Client: What is the target, and where is its site?

Consultant: It is a carph-isopro domain-containing protein from Neoroseomonas, possibly just one domain of it. The site spans helices and loops and includes a pair of arginines.

Client: The binder is an antibody Fv, numbered sequentially along each chain.

Target: MLDDIHISWIPLGMVLRELVSALGGQRVVAERLGVGVTAVSNWVVRDRVPAQHRLTLWQMALDAGLDWTPPGAEALRDKLRGASEAPEAA

Starting design: VH: QVQLVQSGAELKKPGASVKLSCKASGYTFTSYAISWVKQATGQGLEWIGEIDPRRGAAYYNEKFKGRATLTADKSTSTAYMELRSLRSEDSAVYFCAREDSNFVLAIWGTGTTVTVSS VL: DIQMTQSPSSLSASVGDRVTITCKASDHIDNYLAWYQQKPGQAPRLLISGASTLQTGVPSRFSGSGTGKDYTLTISSLQPEDFATYYCQQYDSLPYTFGGGTKVEIK

In silico complex, binder last:
């Protein structure tokens, strides 16, 4: 069962609710993105963020040292982790 | 081309159920949510809810919660809406619409007419 | 829920006229506002998203403007094919809500 984690379940780093909490809450994130608090609340419930805010939110996560990745960017995240570790670790 | 093809018209009696289909093509089905929208004859548009095929999660307008069920089948790229305990006020055209990446309802299906009559 | 108040509910105009339709939200929607055109027997067609972004294939005589709670769709020179019902819709927050529609009739 656990040996199938790559096939049936690809773990995400953290969900949007955790990211928003770690960045200071829904009101703080809403203010930083220039959107309403209700919009952020609905994104959190849906675990989805509009494309126009994905890069900014990802930047905020990276600046805070948080392991949140936009949906669909998991492969890019993995390549960046591999590239970052290989050169400097050697 | 992105298309949403909806199932054919339905004639139902009060108290019955109906399950409408919305077959998607021309894009990665799990990348975008599908909303369902009701338009009763001579009336405006009313959002019923959305289904997120990636998570299998549905979100409903409270007005329809308890009677509507939204599902998605990844293997056939098809979204479904089931309405139970049909009433005459459920007579309407029901549209499916795909959200774009910014959540606007950009691509619409052709609609399915449901008629509920005694 | 955010209520969308659209006006007028109907209007009559001649080909070539400038047509203006307004939509007022009960709360700020941060330009998460779409405009749709619907002809009888057809699905709605997205004209404008983000309050002012014209969709591909939509004639440039259509434009959208507004901020906060107050939004406007303008048809600069009405054509015969523009006879339809127009709806605004907010997509800022769930549930998504539509205006009541504006039926545009040709005199």
């Amino acid at each position: 069962m656990l040996d199938d984690i790559h096939i049936s379940w690809i773990p995400l780093g953290m969900v949007l609710r955790e990211l928003v909490s770690a960045l200071g809450g829904q009101r703080v994130v809403a203010e930083r993105l220039g959107v309403g608090v209700t919009a952020v609340s609905n994104w959190v419930v849906r675990d989805r963020v509009p494309a126009q805010h994905r890069l900014t939110l990802w930047q905020m996560a990276l600046d805070a040292g948080l392991d949140w990745t936009p949906p669909g960017a998991e492969a890019l995240r993995d390549k960046l982790r591999g590239a970052s570790e290989a050169p400097e670790a050697a | 081309q992105v298309q949403l093809v909806q199932s054919g018209a339905e004639l139902k009696k009060p108290g019955a159920s109906v399950k409408l289909s919305c077959k998607a093509s021309g894009y990665t089905f799990t990348s975008y949510a599908i909303s369902w929208v009701k338009q009763a004859t001579g009336q405006g548009l009313e959002w019923i809810g959305e289904i997120d095929p990636r998570r299998g999660a549905a979100y409903y307008n409270e007005k329809f919660k308890g009677r509507a069920t939204l599902t998605a089948d990844k293997s056939t790229s098809t979204a479904y809406m089931e309405l139970r305990s049909l009433r005459s006020e459920d007579s309407a055209v029901y549209f499916c619409a795909r959200e774009d990446s910014n959540f606007v309802l950009a691509i619409w299906g052709t609609g399915t007419t449901v008629t509920v009559s005694s | 829920d955010i209520q969308m108040t659209q006006s007028p509910s109907s209007l009559s105009a001649s080909v070539g006229d400038r047509v203006t339709i307004t939509c007022k939200a009960s709360d700020h929607i941060d330009n998460y506002l779409a405009w749709y055109q619907q002809k009888p027997g057809q699905a709605p067609r997205l004209l404008i998203s983000g309050a002012s972004t014209l969709q591909t294939g939509v004639p440039s005589r259509f434009s959208g403007s507004g901020t906060g709670k107050d939004y406007t769709l303008t048809i600069s020179s009405l054509q015969p094919e523009d006879f339809a019902t127009y709806y605004c819709q907010q997509y800022d927050s769930l549930p998504y809500t539509f205006g009541g529609g504006t039926k545009v009739e040709i005199k």

Consultant: All structures and binding effects here are computed, and none is measured. Each mutant is built on and compared with the working design, the best so far.

Client: What happens with VH A33Q and VH F103W together?

Consultant: Predicted binding is greatly reduced, with no reliable pose. VH A33 in CDR-H1 grazes target R48, while VH F103 in CDR-H3 rests against target R46, R48, V49 and P50. Both replacements are larger, so crowding is plausible, but neither can be blamed individually.

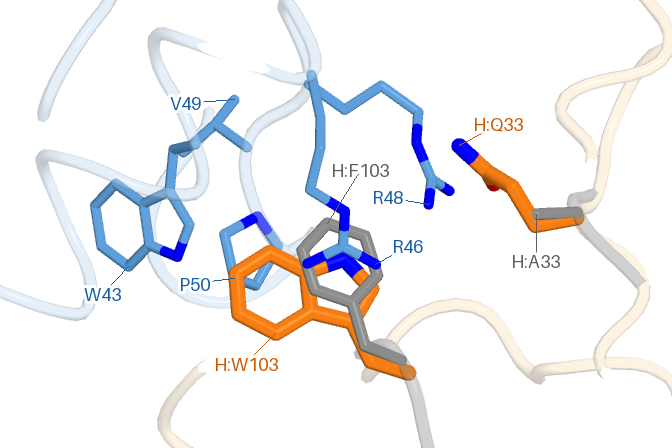
VH A33Q and VH F103W are overlaid on the earlier pose near target R46, R48 and P50, with old side chains gray, new ones orange and target residues blue. In every panel, a dashed line is a polar contact in that particular model; the text counts only contacts that most of the models share.

Client: And VH S101M?

Consultant: It reduces predicted binding. VH S101 forms a backbone-to-backbone hydrogen bond with target A51, and the mutant has no dependable pose. Methionine has the same backbone groups, but its length may hinder such a close approach.

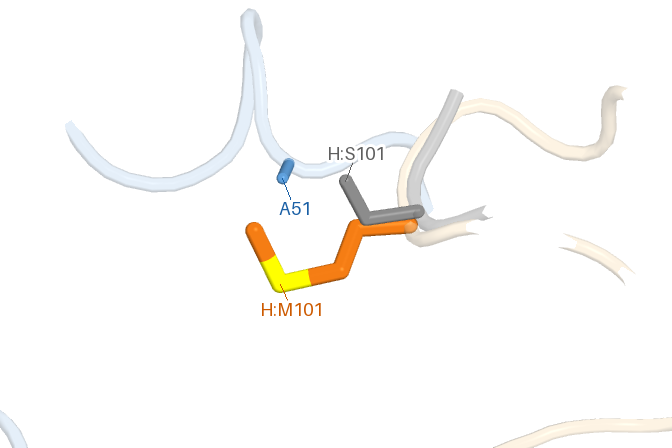
VH S101M is shown beside target A51.

Client: What about VH R55E, in CDR-H2?

Consultant: Predicted binding is reduced. The arginine hydrogen-bonds to the backbone of target R46 and lies against target D47. The new pose is uncertain, but glutamate cannot donate that bond and would bring negative charge near an aspartate.

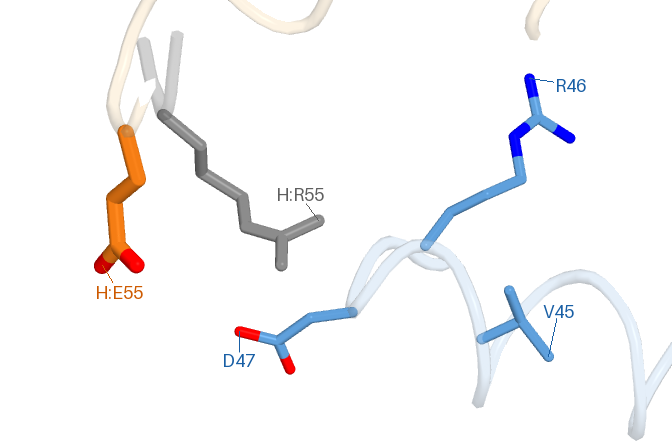
VH R55E is shown with target V45, R46 and D47.

Client: How do VH E50K and VH E99D fare together?

Consultant: They sharply reduce predicted binding, leaving no trustworthy pose. Both glutamates, in CDR-H2 and CDR-H3, form salt bridges with target R46 and R48. Lysine reverses one charge and aspartate shortens the other's reach, so either could disrupt the network.

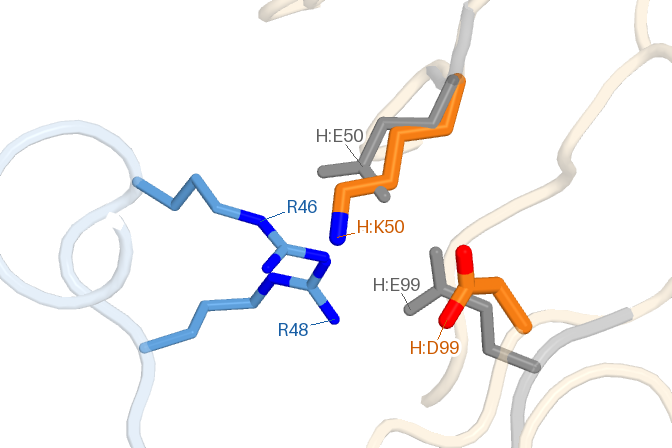
VH E50K and VH E99D are overlaid on the earlier pose beside target R46 and R48.

Client: Suppose we combine VH N102G with VL L94I?

Consultant: Predicted binding is greatly reduced, and the pose is unresolved. VH N102 hydrogen-bonds to the backbone of target A51 and Q52, which glycine has no side chain to reach. VL L94 in CDR-L3 sits against target N42 and R46, where isoleucine's earlier branching may fit poorly. Their effects cannot be separated.

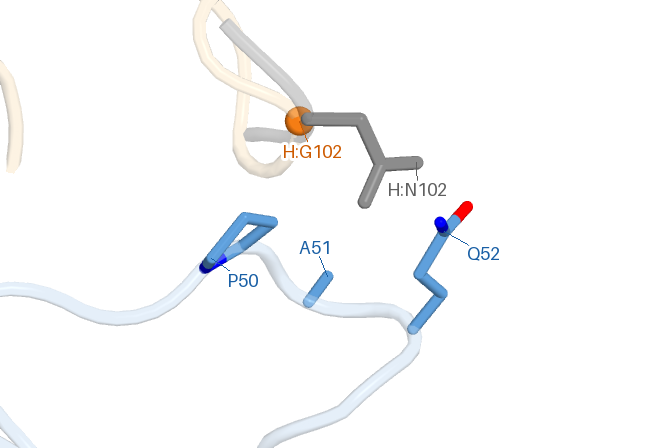
VH N102G is shown with target P50, A51 and Q52.

Client: What does VL S93A do?

Consultant: Predicted binding is essentially unchanged. Serine rests on target T38, whereas alanine only brushes target T38 and N42, suggesting that the hydroxyl adds little. The starting design remains the working design.

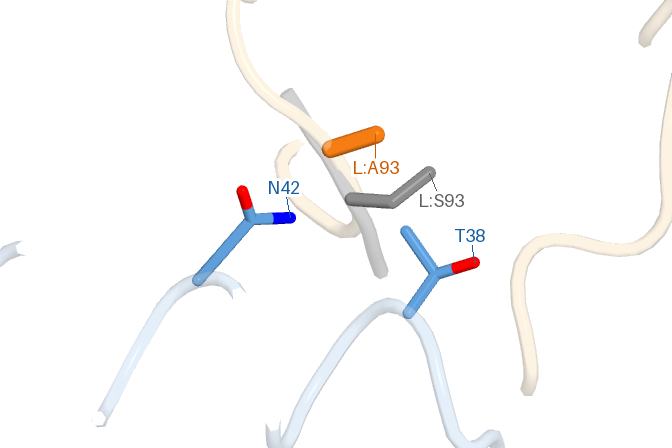
VL S93A is shown with target T38 and N42.

Client: And VH N102I alone?

Consultant: This reduces predicted binding and yields no convincing pose. Isoleucine, like glycine, lacks the amide that can bond to the backbone of target A51 and Q52, so polarity probably matters here.

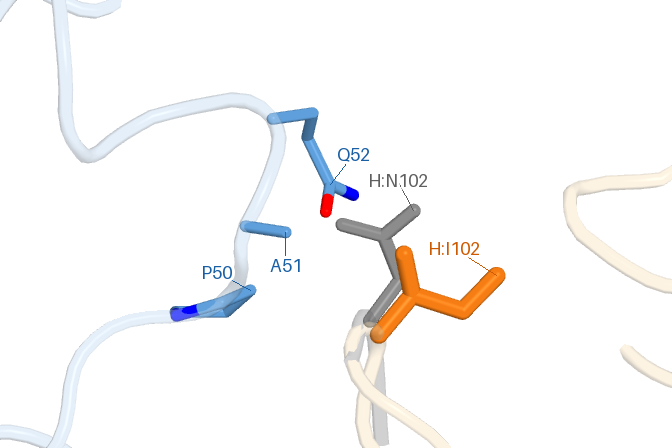
VH N102I is shown with target P50, A51 and Q52.

Client: What about VL D92S, in CDR-L3?

Consultant: Predicted binding is improved, and this becomes the working design. Both residues only skim target A39 and N42, so the contacts do not explain the gain. Serine may spare the cost of partly burying a charge without a partner.

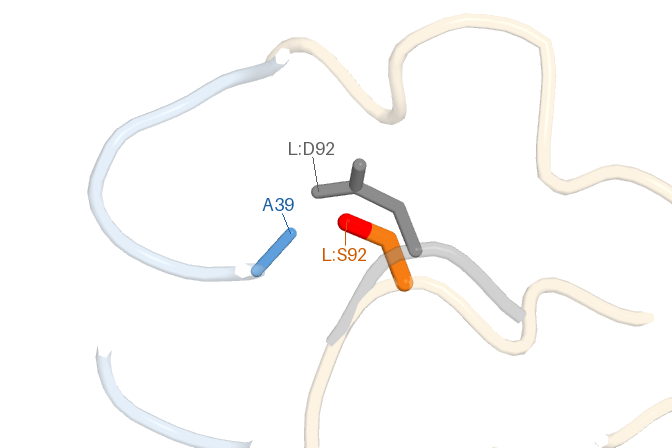
VL D92S is shown beside target A39.

Client: How does VL N31G compare?

Consultant: It leaves predicted binding about the same and is not kept. This CDR-L1 position has no persistent target contact with either residue, which fits the lack of effect.

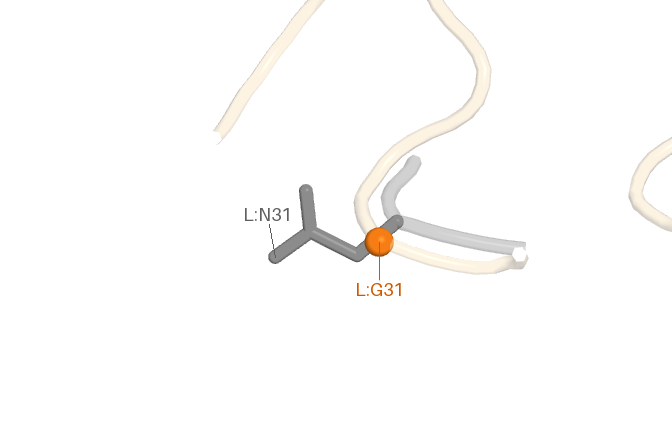
VL N31G is shown with no target residue close enough to draw.

Client: What happens with VH R55Y?

Consultant: Predicted binding is reduced. Tyrosine loses the hydrogen bond to the backbone of target R46 and merely grazes target D47. Neighboring VH R54 also loses its bond to the backbone of target D47, so the ring appears to unsettle the loop's grip.

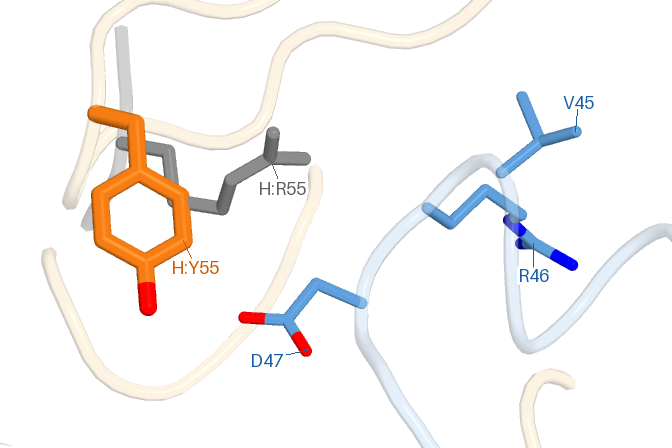
VH R55Y is shown with target V45, R46 and D47.

Client: And VH F103M?

Consultant: It improves predicted binding and joins VL D92S in the working design. Methionine keeps the packing against target R48, V49 and P50 but gives up target R46, and VH E99 loses its salt bridge to that arginine. The contacts alone do not explain the gain, though a flexible hydrophobic chain may fit more comfortably than a rigid ring.

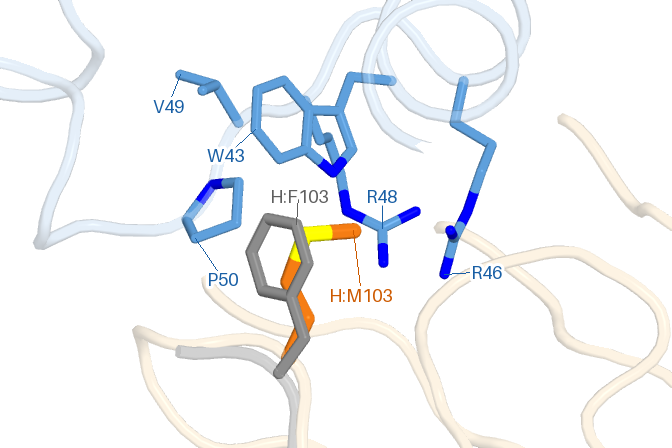
VH F103M is shown with target W43, R46, R48, V49 and P50.

Client: What does VH R55P do?

Consultant: Predicted binding is reduced. Proline gives up the contacts with target R46 and D47 and only brushes target W9. VH D52 gains a salt bridge with target R48, apparently too little to replace arginine's reach and hydrogen bonding.

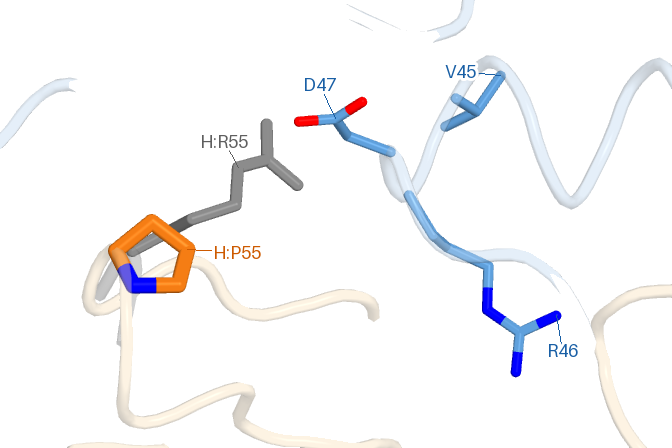
VH R55P is shown with target V45, R46 and D47.

Client: What about VH R55I with VL L94F?

Consultant: The pair greatly reduces predicted binding, and no reliable pose emerges. Isoleucine cannot supply arginine's bond to the backbone of target R46. VL L94 packs against target N42 and R46, its backbone also bonding to target N42, and a ring might crowd that arrangement. Each edit's share is unknown.

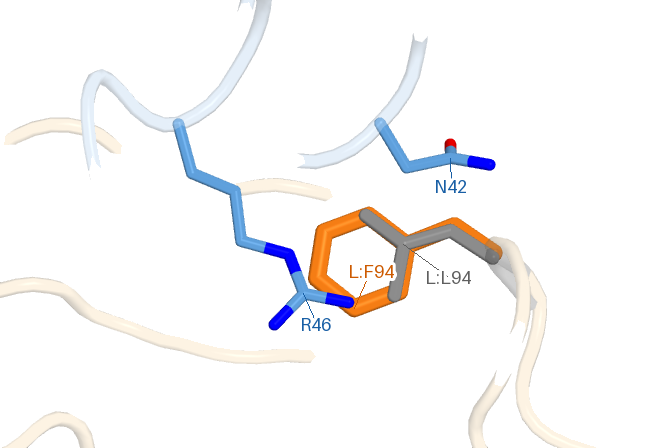
VL L94F is shown with target N42 and R46.

Client: And VH A33L with VL D30I?

Consultant: Predicted binding is much reduced, with the pose in doubt. Leucine adds bulk where VH A33 just reaches target R48. In CDR-L1, VL D30 lies against target V35 and hydrogen-bonds to the backbone of target G36, a bond isoleucine's side chain cannot make. Either edit could be responsible.

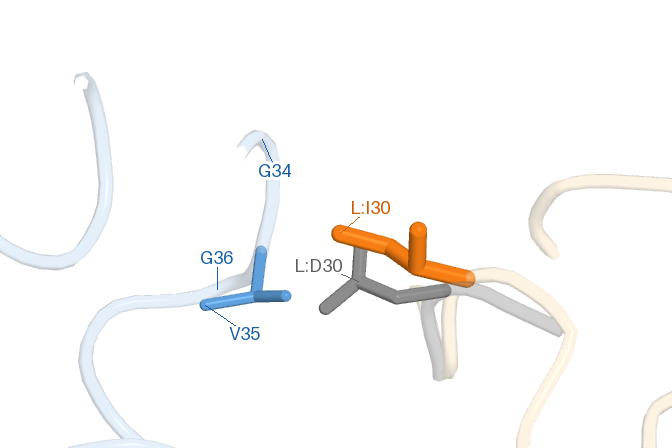
VL D30I is shown with target G34, V35 and G36.

Client: How do VL Y32M and VL S92Q fare?

Consultant: Together they improve predicted binding, and both enter the working design. In CDR-L1, methionine trades tyrosine's packing on target V35 and hydrogen bond to target H53 for contact with target W43, which VH M103 now also reaches. Glutamine settles against target T38 and A39, which serine scarcely touches. Closer packing may explain the gain, but neither edit earns sole credit.

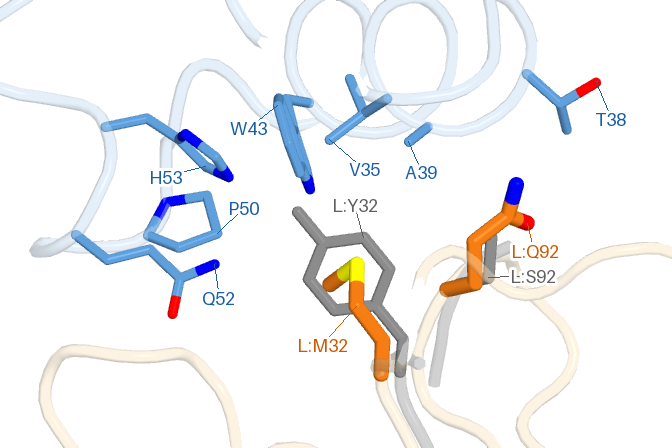
VL Y32M and VL S92Q are shown with target residues including V35, T38, A39, W43 and H53.

Client: What about VL Q92D?

Consultant: Predicted binding is greatly reduced. Aspartate loses the packing on target T38 and only grazes target A39, while VH M103 loses target W43. New contacts of VL M32, VL S93 and VL L94 with target V35, T38 and N42, respectively, do not compensate. Since serine also beats aspartate here, the negative charge is a likely liability.

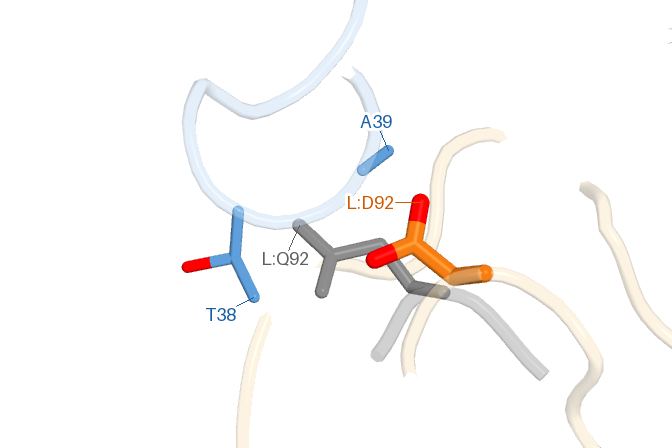
VL Q92D is shown with target T38 and A39.

Client: Which design is best overall?

Consultant: The one carrying VH F103M, VL Y32M and VL D92Q. Its predicted binding is greatly improved over the start, and its interface is modelled with confidence.

Final design: VH: QVQLVQSGAELKKPGASVKLSCKASGYTFTSYAISWVKQATGQGLEWIGEIDPRRGAAYYNEKFKGRATLTADKSTSTAYMELRSLRSEDSAVYFCAREDSNMVLAIWGTGTTVTVSS VL: DIQMTQSPSSLSASVGDRVTITCKASDHIDNMLAWYQQKPGQAPRLLISGASTLQTGVPSRFSGSGTGKDYTLTISSLQPEDFATYYCQQYQSLPYTFGGGTKVEIK

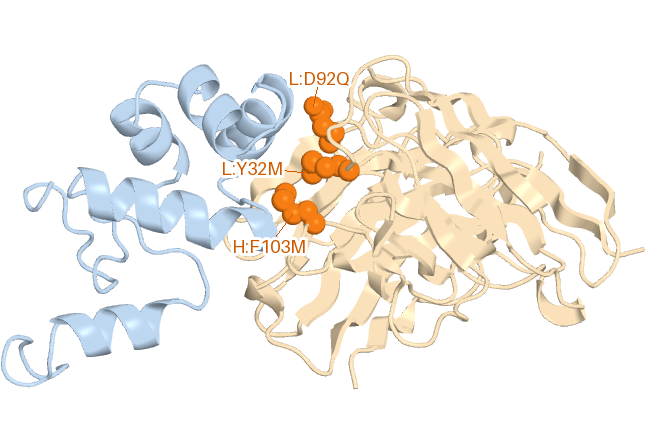
The whole final complex shows the target in pale blue, the binder in pale orange and side chains that differ from the start as orange spheres.

Client: So what does this target want from a binder?

Consultant: The predictions favor acidic partners for its arginines, with VH E50 bridging target R46 and R48 and VH E99 bridging target R48. Its exposed backbone suits hydrogen-bonding partners: arginine at VH 55, a small serine at VH 101 and asparagine at VH 102. VH R54, VH Y59, VL D30, VL L94 and VL Y96 also hold the modelled interface, though none is tested alone.

For packing, they favor flexible methionines at VH 103 and VL 32 around target W43, and neutral glutamine at VL 92 against target T38 and A39, with the two VL choices supported as a pair. VL N31 and VL S93 tolerate the smaller residues tried.

The predictions argue against aspartate at VL 92, replacing VH R55, and long or branched hydrophobic side chains at VH 101 and VH 102. Enlarging VH A33, altering the two glutamates or replacing VL L94 also looks risky, though that evidence comes only from paired edits.